User: The site on the cell division protein ZapA from Balneolaceae is largely helical and mixes many acidic side chains with basic, aromatic and aliphatic ones. How can an antibody Fv cover the greasy parts without burying charges that have no partner?

Target sequence: MKSVKVTILGKQYPLKVEDSEEETIKRIARYVDDKFRQYKQELNKQPDTTVMSLAALAIAEELFEERKQNRELNQQEEKVMKEVNESLDDFVDEITS

Starting Fv: VH: QVQLQESGPGLVKPSETLSLTCTVSGFSPIIAPVHWVRQAPGKGLEWLGVIIPLGATRYNTPFTSRLTISVDTSKNQFSLKLSSVTAADTAVYYCARLLIGFFAHWGQGTLVTVSS VL: EIVLTQSPDFQSVTPKEKVTITCRASQSVDYYLHWYQQKPDQSPKLLIKHASTLAYGIPSRFSGSGSGTDFTLTINSLEAEDAATYYCQQGKTLQTTFGQGTKLEIK

Predicted complex (target, then binder):
Amino acid sequence: MKSVKVTILGKQYPLKVEDSEEETIKRIARYVDDKFRQYKQELNKQPDTTVMSLAALAIAEELFEERKQNRELNQQEEKVMKEVNESLDDFVDEITS
Amino acid sequence: QVQLQESGPGLVKPSETLSLTCTVSGFSPIIAPVHWVRQAPGKGLEWLGVIIPLGATRYNTPFTSRLTISVDTSKNQFSLKLSSVTAADTAVYYCARLLIGFFAHWGQGTLVTVSS
Amino acid sequence: EIVLTQSPDFQSVTPKEKVTITCRASQSVDYYLHWYQQKPDQSPKLLIKHASTLAYGIPSRFSGSGSGTDFTLTINSLEAEDAATYYCQQGKTLQTTFGQGTKLEIK
């Protein structure tokens, strides 16, 4: 376990993480902070809570898009495996009949 | 299925206003920014601007006095208006959806010619 | 404004050879550097996102590397269908920018 400091909108958060997770948590925090700062620059008169909510919606939309692409890839792989299995079943039937 | 489709007149006279719409489906225009990019014949891609939630806009510096980008969420439409056009504004105009800094989805593009 | 400079502007290449295209940013864009392929009369097509991640459906002969200011797109055995114009784009800032493009032709 080690303490890792991450910065989001100028505020530091000490997080205790496994040693193997240090680089991952830093990348997550940088990604979140980059999104917040992009929106804050153009919405500088809005409360930070509003900027954070809009950035969170953008992050969630990205997550849902990635989930959708993963389902499509999984469905394509399942179709290929079904075709392979049907070809194998035909071959077995042919040599056992 | 995410789709973007540009539409508008293909010919615009000099000094007039170029006006285009981008109709979107498969994502929410309220939370997903749409950008406008153009490409003059034989030239590279040129970013024009974006509208983000709450109506905030960012325009590429050369266009700040001439460009207006807006959204009508009830129609799933983004709009681009470029005033005082010249022959230099002849280009293919794209709308494109940004995900985490990259353009995942592009419209087909529409050619706008500025000519007398 | 972050300026992206690609090199070379144009390259004529032989099939099966390795092709390298570079993109230099005027200031750090961390890993928010993306690559696109555009064929005549078509919209740009995403090849590489976040410097090195291959986009869905893109052949493995394409790869990307780099971080900060210096980035590279590599084609590891050029196919005839890879004749196109290639663009880098930075997504670090809301005002995104493109490189000027690199045109590849087949000898």

Model: Shape and charge have to fit together, since a charged group that loses its water needs something in return. All the structures and binding outcomes here come from computation, and none is measured. Residues are numbered sequentially along each chain, not by an antibody scheme. Each design is compared with the template, meaning the best design so far.

User: True or false: heavy-chain F102Y would boost affinity for the target.

Model: False; predicted affinity stays level. F102, in CDR-H3, has no consistent target contact, while tyrosine hydrogen bonds to target E66. The new bond may only repay the cost of taking both groups out of water. The template keeps F102.

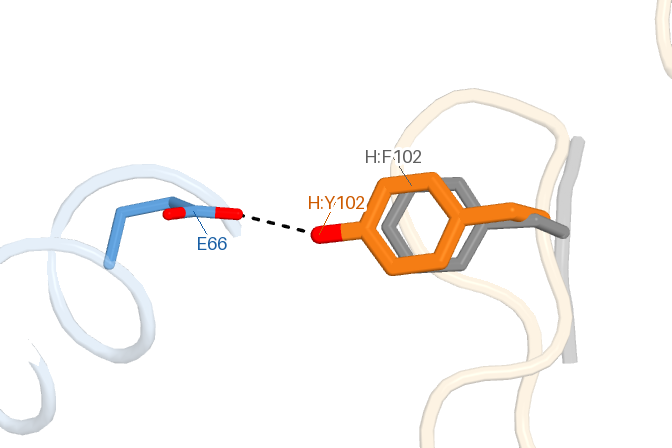
Heavy-chain F102Y near target E66, with the old side chain gray, the new one orange and the target blue. Throughout, dashed lines are the polar contacts of just the one model drawn; the discussion ignores those that don't recur across predictions.

User: Gain, loss or no change from heavy-chain P53V?

Model: No change is predicted. In CDR-H2, valine rests against target Y39 and L54 as proline does, suggesting that either small nonpolar residue serves. Some contacts rearrange elsewhere, and P53 stays.

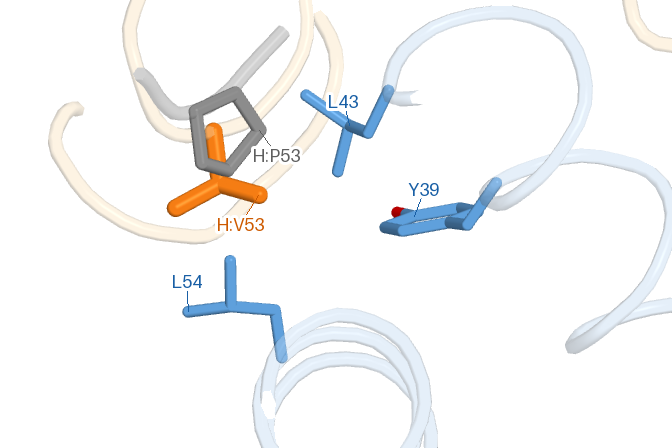
Heavy-chain P53V with target Y39, L43 and L54.

User: What happens to binding with light-chain L94D?

Model: It is predicted to go down. L94, in CDR-L3, lies against target E42, and with aspartate the Fv cannot be placed reliably. Repulsion between the two carboxylates is a plausible cause. L94 stays.

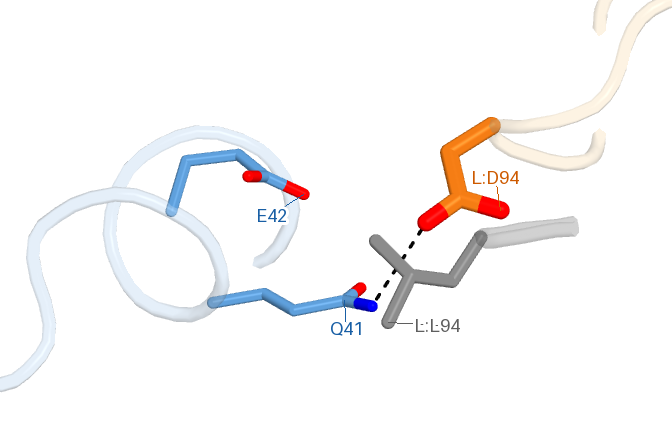
Light-chain L94D with target Q41 and E42.

User: Does the Fv bind better with heavy-chain P53F and I100F plus light-chain D30Q?

Model: Yes, predicted binding is better. Heavy-chain F53 keeps target Y39 and L54 and adds A58. In CDR-H3, I100 touches target Y31 and E62, whereas F100 meets E62 and E66, with a backbone hydrogen bond to E62. In CDR-L1, Q30 removes a negative charge near target D34 and touches R30. This comparison cannot divide the credit, and all three mutations enter the template.

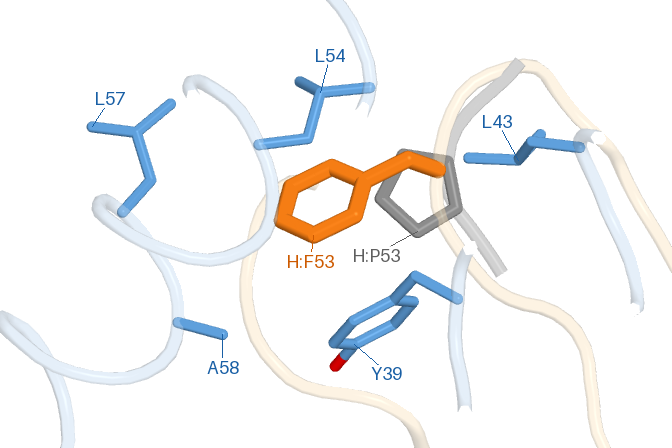
Heavy-chain P53F with target Y39, L54 and A58.

User: Is the design with heavy-chain T57H and light-chain Y31E and Y56F worse than the template?

Model: Yes, far worse in the prediction, with no dependable binding mode. In the template, heavy-chain T57 grazes target E42, light-chain Y31 grazes target Y31, and light-chain Y56 leans on target L73. Those contacts do not single out a cause, and none of the mutations is kept.

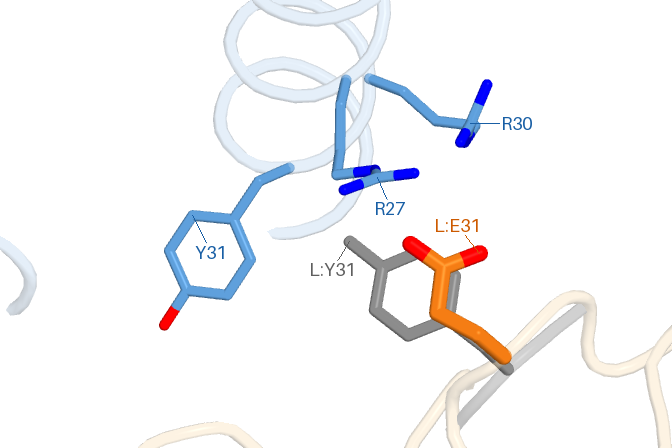
Light-chain Y31E with target R27, R30 and Y31.

User: Would heavy-chain P33D make a stronger or a weaker candidate?

Model: Weaker, the prediction suggests. P33, in CDR-H1, only brushes target Y39. Aspartate hydrogen bonds to that tyrosine, but heavy-chain I52 loses its contact with it. Perhaps a hydrogen bond alone cannot pay for burying a charge. The template is unchanged.

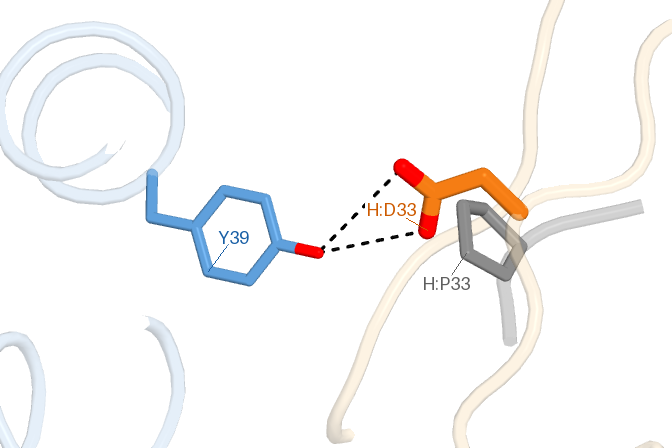
Heavy-chain P33D with target Y39.

User: True or false: heavy-chain I52M and L99R with light-chain Y31M would boost affinity.

Model: False; predicted affinity falls sharply, and no reliable complex emerges. Heavy-chain I52 had nestled against target Y39, E42 and L43, heavy-chain L99 had contacted target E62 and E65, and light-chain Y31 was peripheral. Arginine looks suited to glutamates, but the combination may disturb a close fit. All three are dropped.

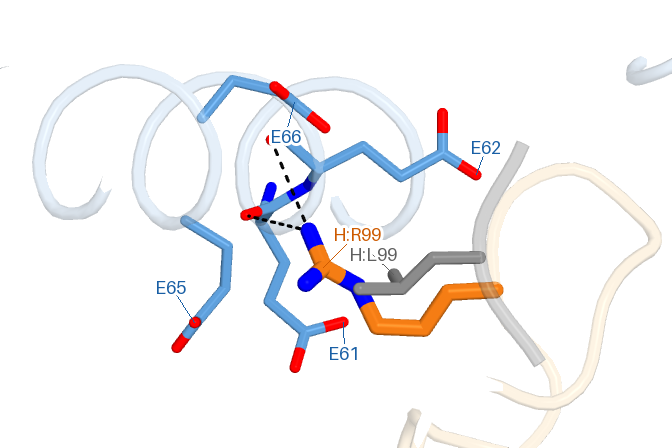
Heavy-chain L99R with target E61, E62, E65 and E66.

User: Gain, loss or no change from heavy-chain F100I?

Model: A large predicted loss. F100 lies against target E62 and E66 and makes a backbone hydrogen bond to E62, while isoleucine leaves the Fv's position uncertain. In this template, a side chain that branches next to the backbone may fit poorly. F100 stays.

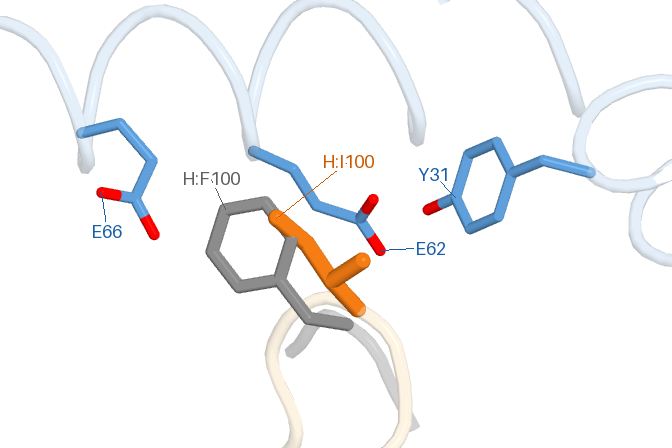
Heavy-chain F100I with target Y31, E62 and E66.

User: What happens to binding with light-chain Y32Q?

Model: It is expected to drop steeply. Y32, in CDR-L1, sits against target Y31 and D34 and hydrogen bonds to D34. The glutamine design has no trustworthy placement, possibly because an amide cannot match the ring's surface and reach. Y32 stays.

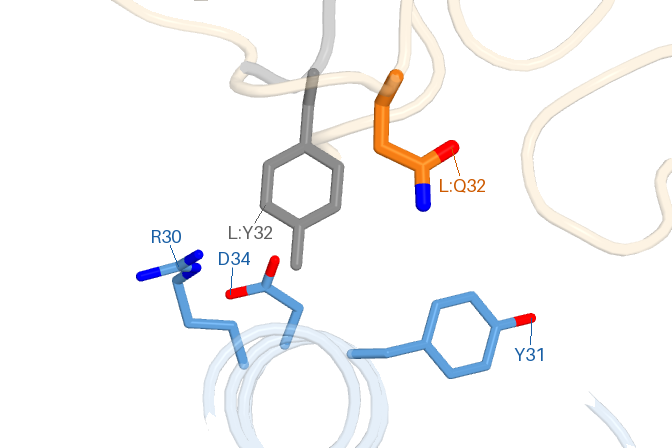
Light-chain Y32Q with target R30, Y31 and D34.

User: Does the Fv bind better with heavy-chain I31P and F100Y plus light-chain Y56F?

Model: No, modelled binding is far worse. In the template, heavy-chain I31 meets target E61, heavy-chain F100 meets target E62 and E66, and light-chain Y56 meets target L73. Proline might distort CDR-H1, or the added hydroxyl might crowd CDR-H3, but the new complex is too uncertain to tell. None is kept.

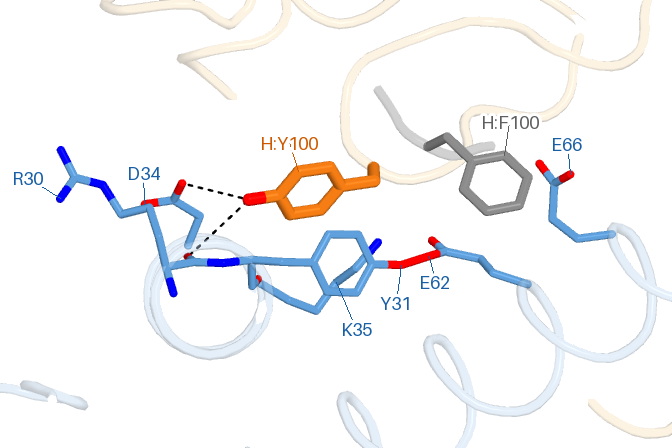
Heavy-chain F100Y with target Y31, D34, K35, E62 and E66.

User: Is the heavy-chain F100M design worse at binding than the template?

Model: No, they are predicted to be comparable. Methionine preserves the contacts with target E62 and E66, including the backbone hydrogen bond, so this arrangement apparently needs no aromatic ring. The template retains F100.

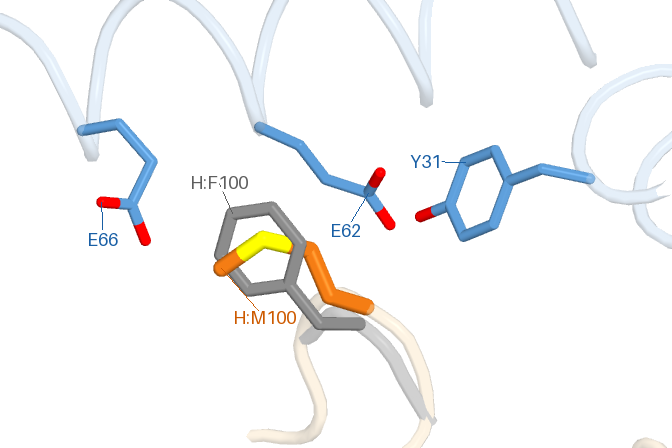
Heavy-chain F100M with target Y31, E62 and E66.

User: Would light-chain Q30D make a stronger or a weaker candidate?

Model: Stronger, by the prediction. Glutamine simply touches target R30, while aspartate forms a salt bridge with it, which seems to outweigh the like charge of target D34 nearby. D30 returns to the template, and the earlier triple design's gain probably came from its heavy-chain mutations.

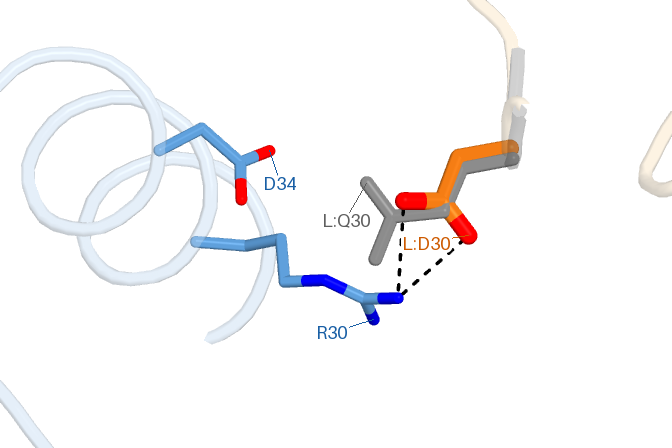
Light-chain Q30D with target R30 and D34.

User: True or false: heavy-chain G26Y would boost affinity.

Model: False; computed affinity goes down. At this CDR-H1 position both residues hardly reach target K68, and heavy-chain H105 even gains a hydrogen bond to target E65. The contacts do not explain the loss. G26 stays.

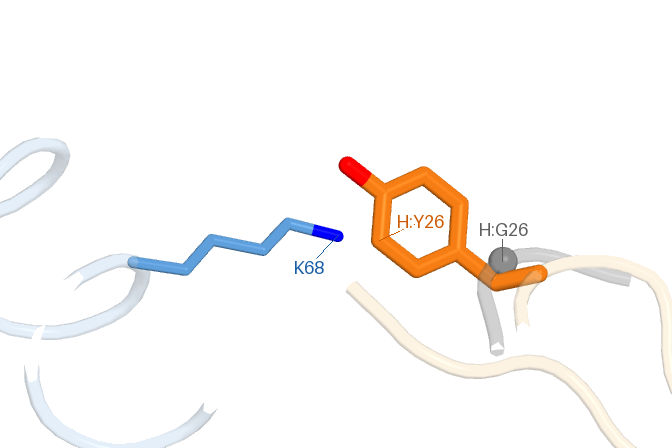
Heavy-chain G26Y with target K68.

User: Gain, loss or no change from heavy-chain F100I, now with light-chain D30 in place?

Model: Again a large predicted loss. Phenylalanine's hold on target E62 and E66 gives way to an unreliable complex, so the light-chain aspartate does not make isoleucine acceptable. F100 stays.

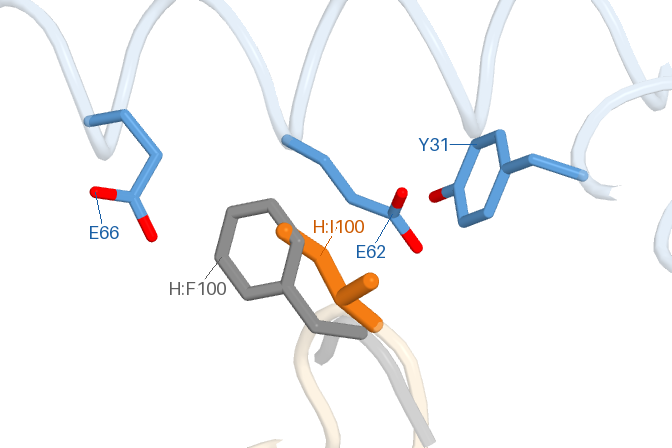
Heavy-chain F100I beside target Y31, E62 and E66.

User: What happens to binding with heavy-chain P33D, F53P and L98E together?

Model: It is predicted to go up. P33 scarcely reached target Y39, and L98, in CDR-H3, had no consistent contact. Now D33 and E98 both form salt bridges with target K35, and D33 also touches and hydrogen bonds to target Y39. P53 keeps the contacts with target Y39 and L54. Meanwhile heavy-chain F100 leaves target E62 and settles against Y31.

Unlike in the lone P33D design, the aspartate has a positive partner, which may explain the difference, though no mutation is isolated here. All three enter the template.

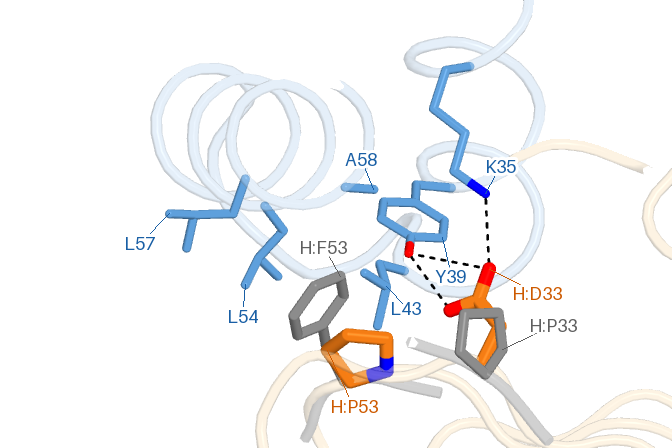
Heavy-chain F53P and P33D with target K35, Y39 and L54.

User: Does the Fv bind better with light-chain L94V?

Model: No, predicted binding is about the same. Leucine here touches target Q38, and valine touches both Q38 and E42, but heavy-chain A56 loses target E42 and L43. These changes may cancel. L94 stays.

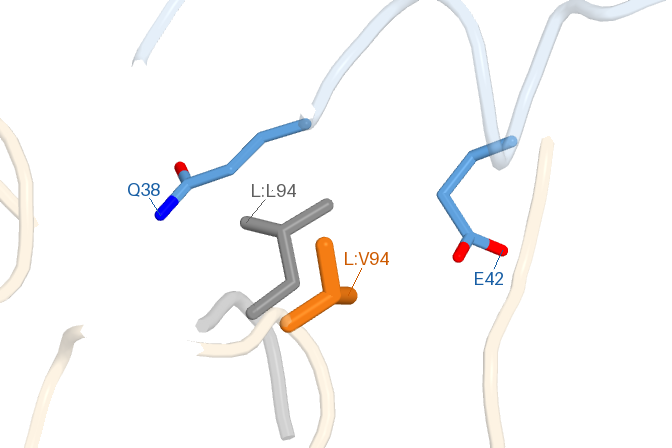
Light-chain L94V with target Q38 and E42.

User: Is the design with heavy-chain P53N and H105R plus light-chain G91D worse than the template?

Model: Yes, it is predicted to be far worse. Heavy-chain H105 only skimmed target E65, while arginine forms salt bridges with E65 and E72. However, heavy-chain N53 gives up target L54 as it hydrogen bonds to Y39, and light-chain D91 loses glycine's backbone hydrogen bond to target Q38. The whole Fv shifts, shedding contacts with target L43 and Q46. The new salt bridges apparently cannot make up for the poorer fit, and nothing is kept.

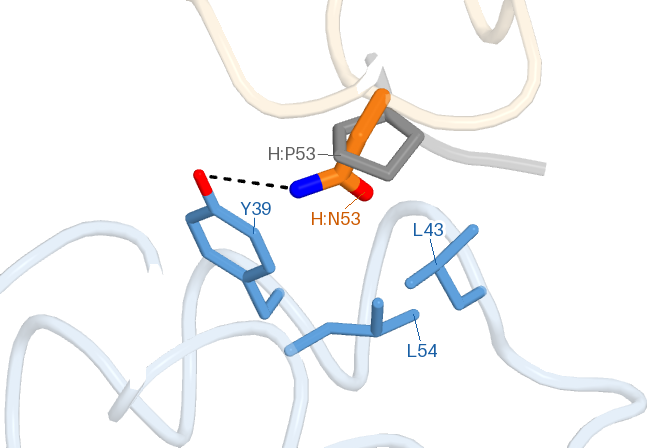
Heavy-chain P53N with target Y39, L43 and L54.

User: Would heavy-chain F100I make a stronger or a weaker candidate on this template?

Model: Stronger, the prediction indicates. F100 now lies against target Y31, D34, K35 and I59. Isoleucine drops D34, keeps the others and adds A58 and E62, while heavy-chain I31 regains target E61. The same mutation fared very badly before heavy-chain positions 33, 53 and 98 changed, so those changes probably seat CDR-H3 where a compact, branched side chain fits. I100 enters the template.

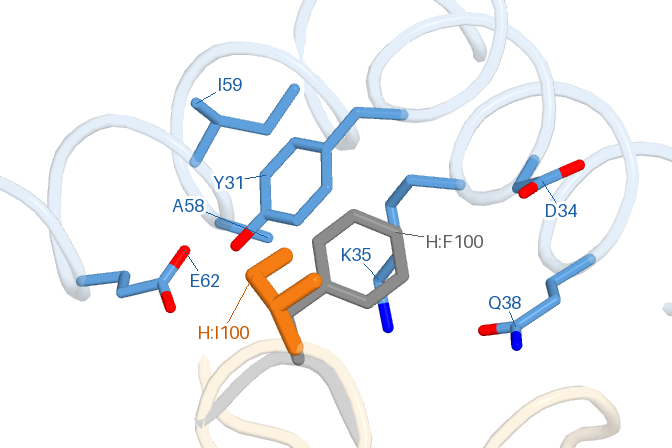
Heavy-chain F100I with target Y31, K35, A58, I59 and E62.

User: Which design is best overall?

Model: The one just described, with this sequence: VH: QVQLQESGPGLVKPSETLSLTCTVSGFSPIIADVHWVRQAPGKGLEWLGVIIPLGATRYNTPFTSRLTISVDTSKNQFSLKLSSVTAADTAVYYCARELIGFFAHWGQGTLVTVSS VL: EIVLTQSPDFQSVTPKEKVTITCRASQSVDYYLHWYQQKPDQSPKLLIKHASTLAYGIPSRFSGSGSGTDFTLTINSLEAEDAATYYCQQGKTLQTTFGQGTKLEIK

Its modelled interface is confident, and it is predicted to bind far better than the starting Fv. Because the other accepted mutations revert, it differs from the start only by heavy-chain P33D and L98E.

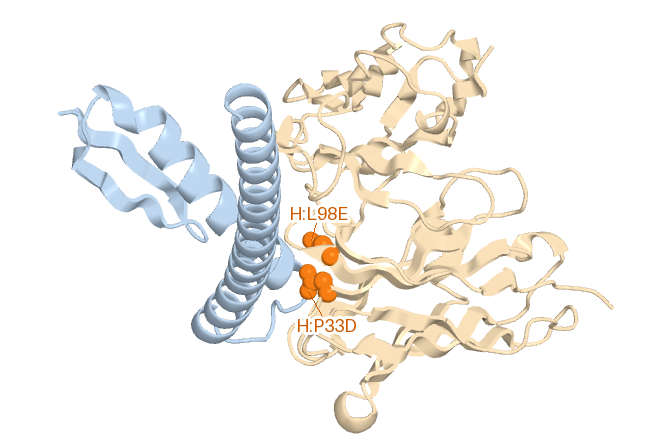
The final complex, with the target pale blue, the Fv pale orange and side chains that differ from the start as orange spheres.

User: So what does this target want from a binder?

Model: The predictions favor carboxylates at heavy-chain 33 and 98 together, pairing with target K35. Around them they favor nonpolar heavy-chain residues: I52, P53 and L54 over target Y39, L43 and L54, with I31 and L99 alongside target E61. At heavy-chain 100, isoleucine is preferred with D33, P53 and E98, whereas phenylalanine or methionine suits P33, F53 and L98.

On the light chain, they favor the ring and hydroxyl of Y32 at target Y31 and D34, aspartate over glutamine at 30, and leucine or valine at 94. The best design also keeps backbone hydrogen bonds from light-chain G91 and K92 to target Q38, and meets target acids with heavy-chain R58 and R97 and light-chain K49 and K92.

The predictions argue against an acid at light-chain 94, an unpaired acid at heavy-chain 33, tyrosine at heavy-chain 26, and combinations that add salt bridges at the expense of the existing fit.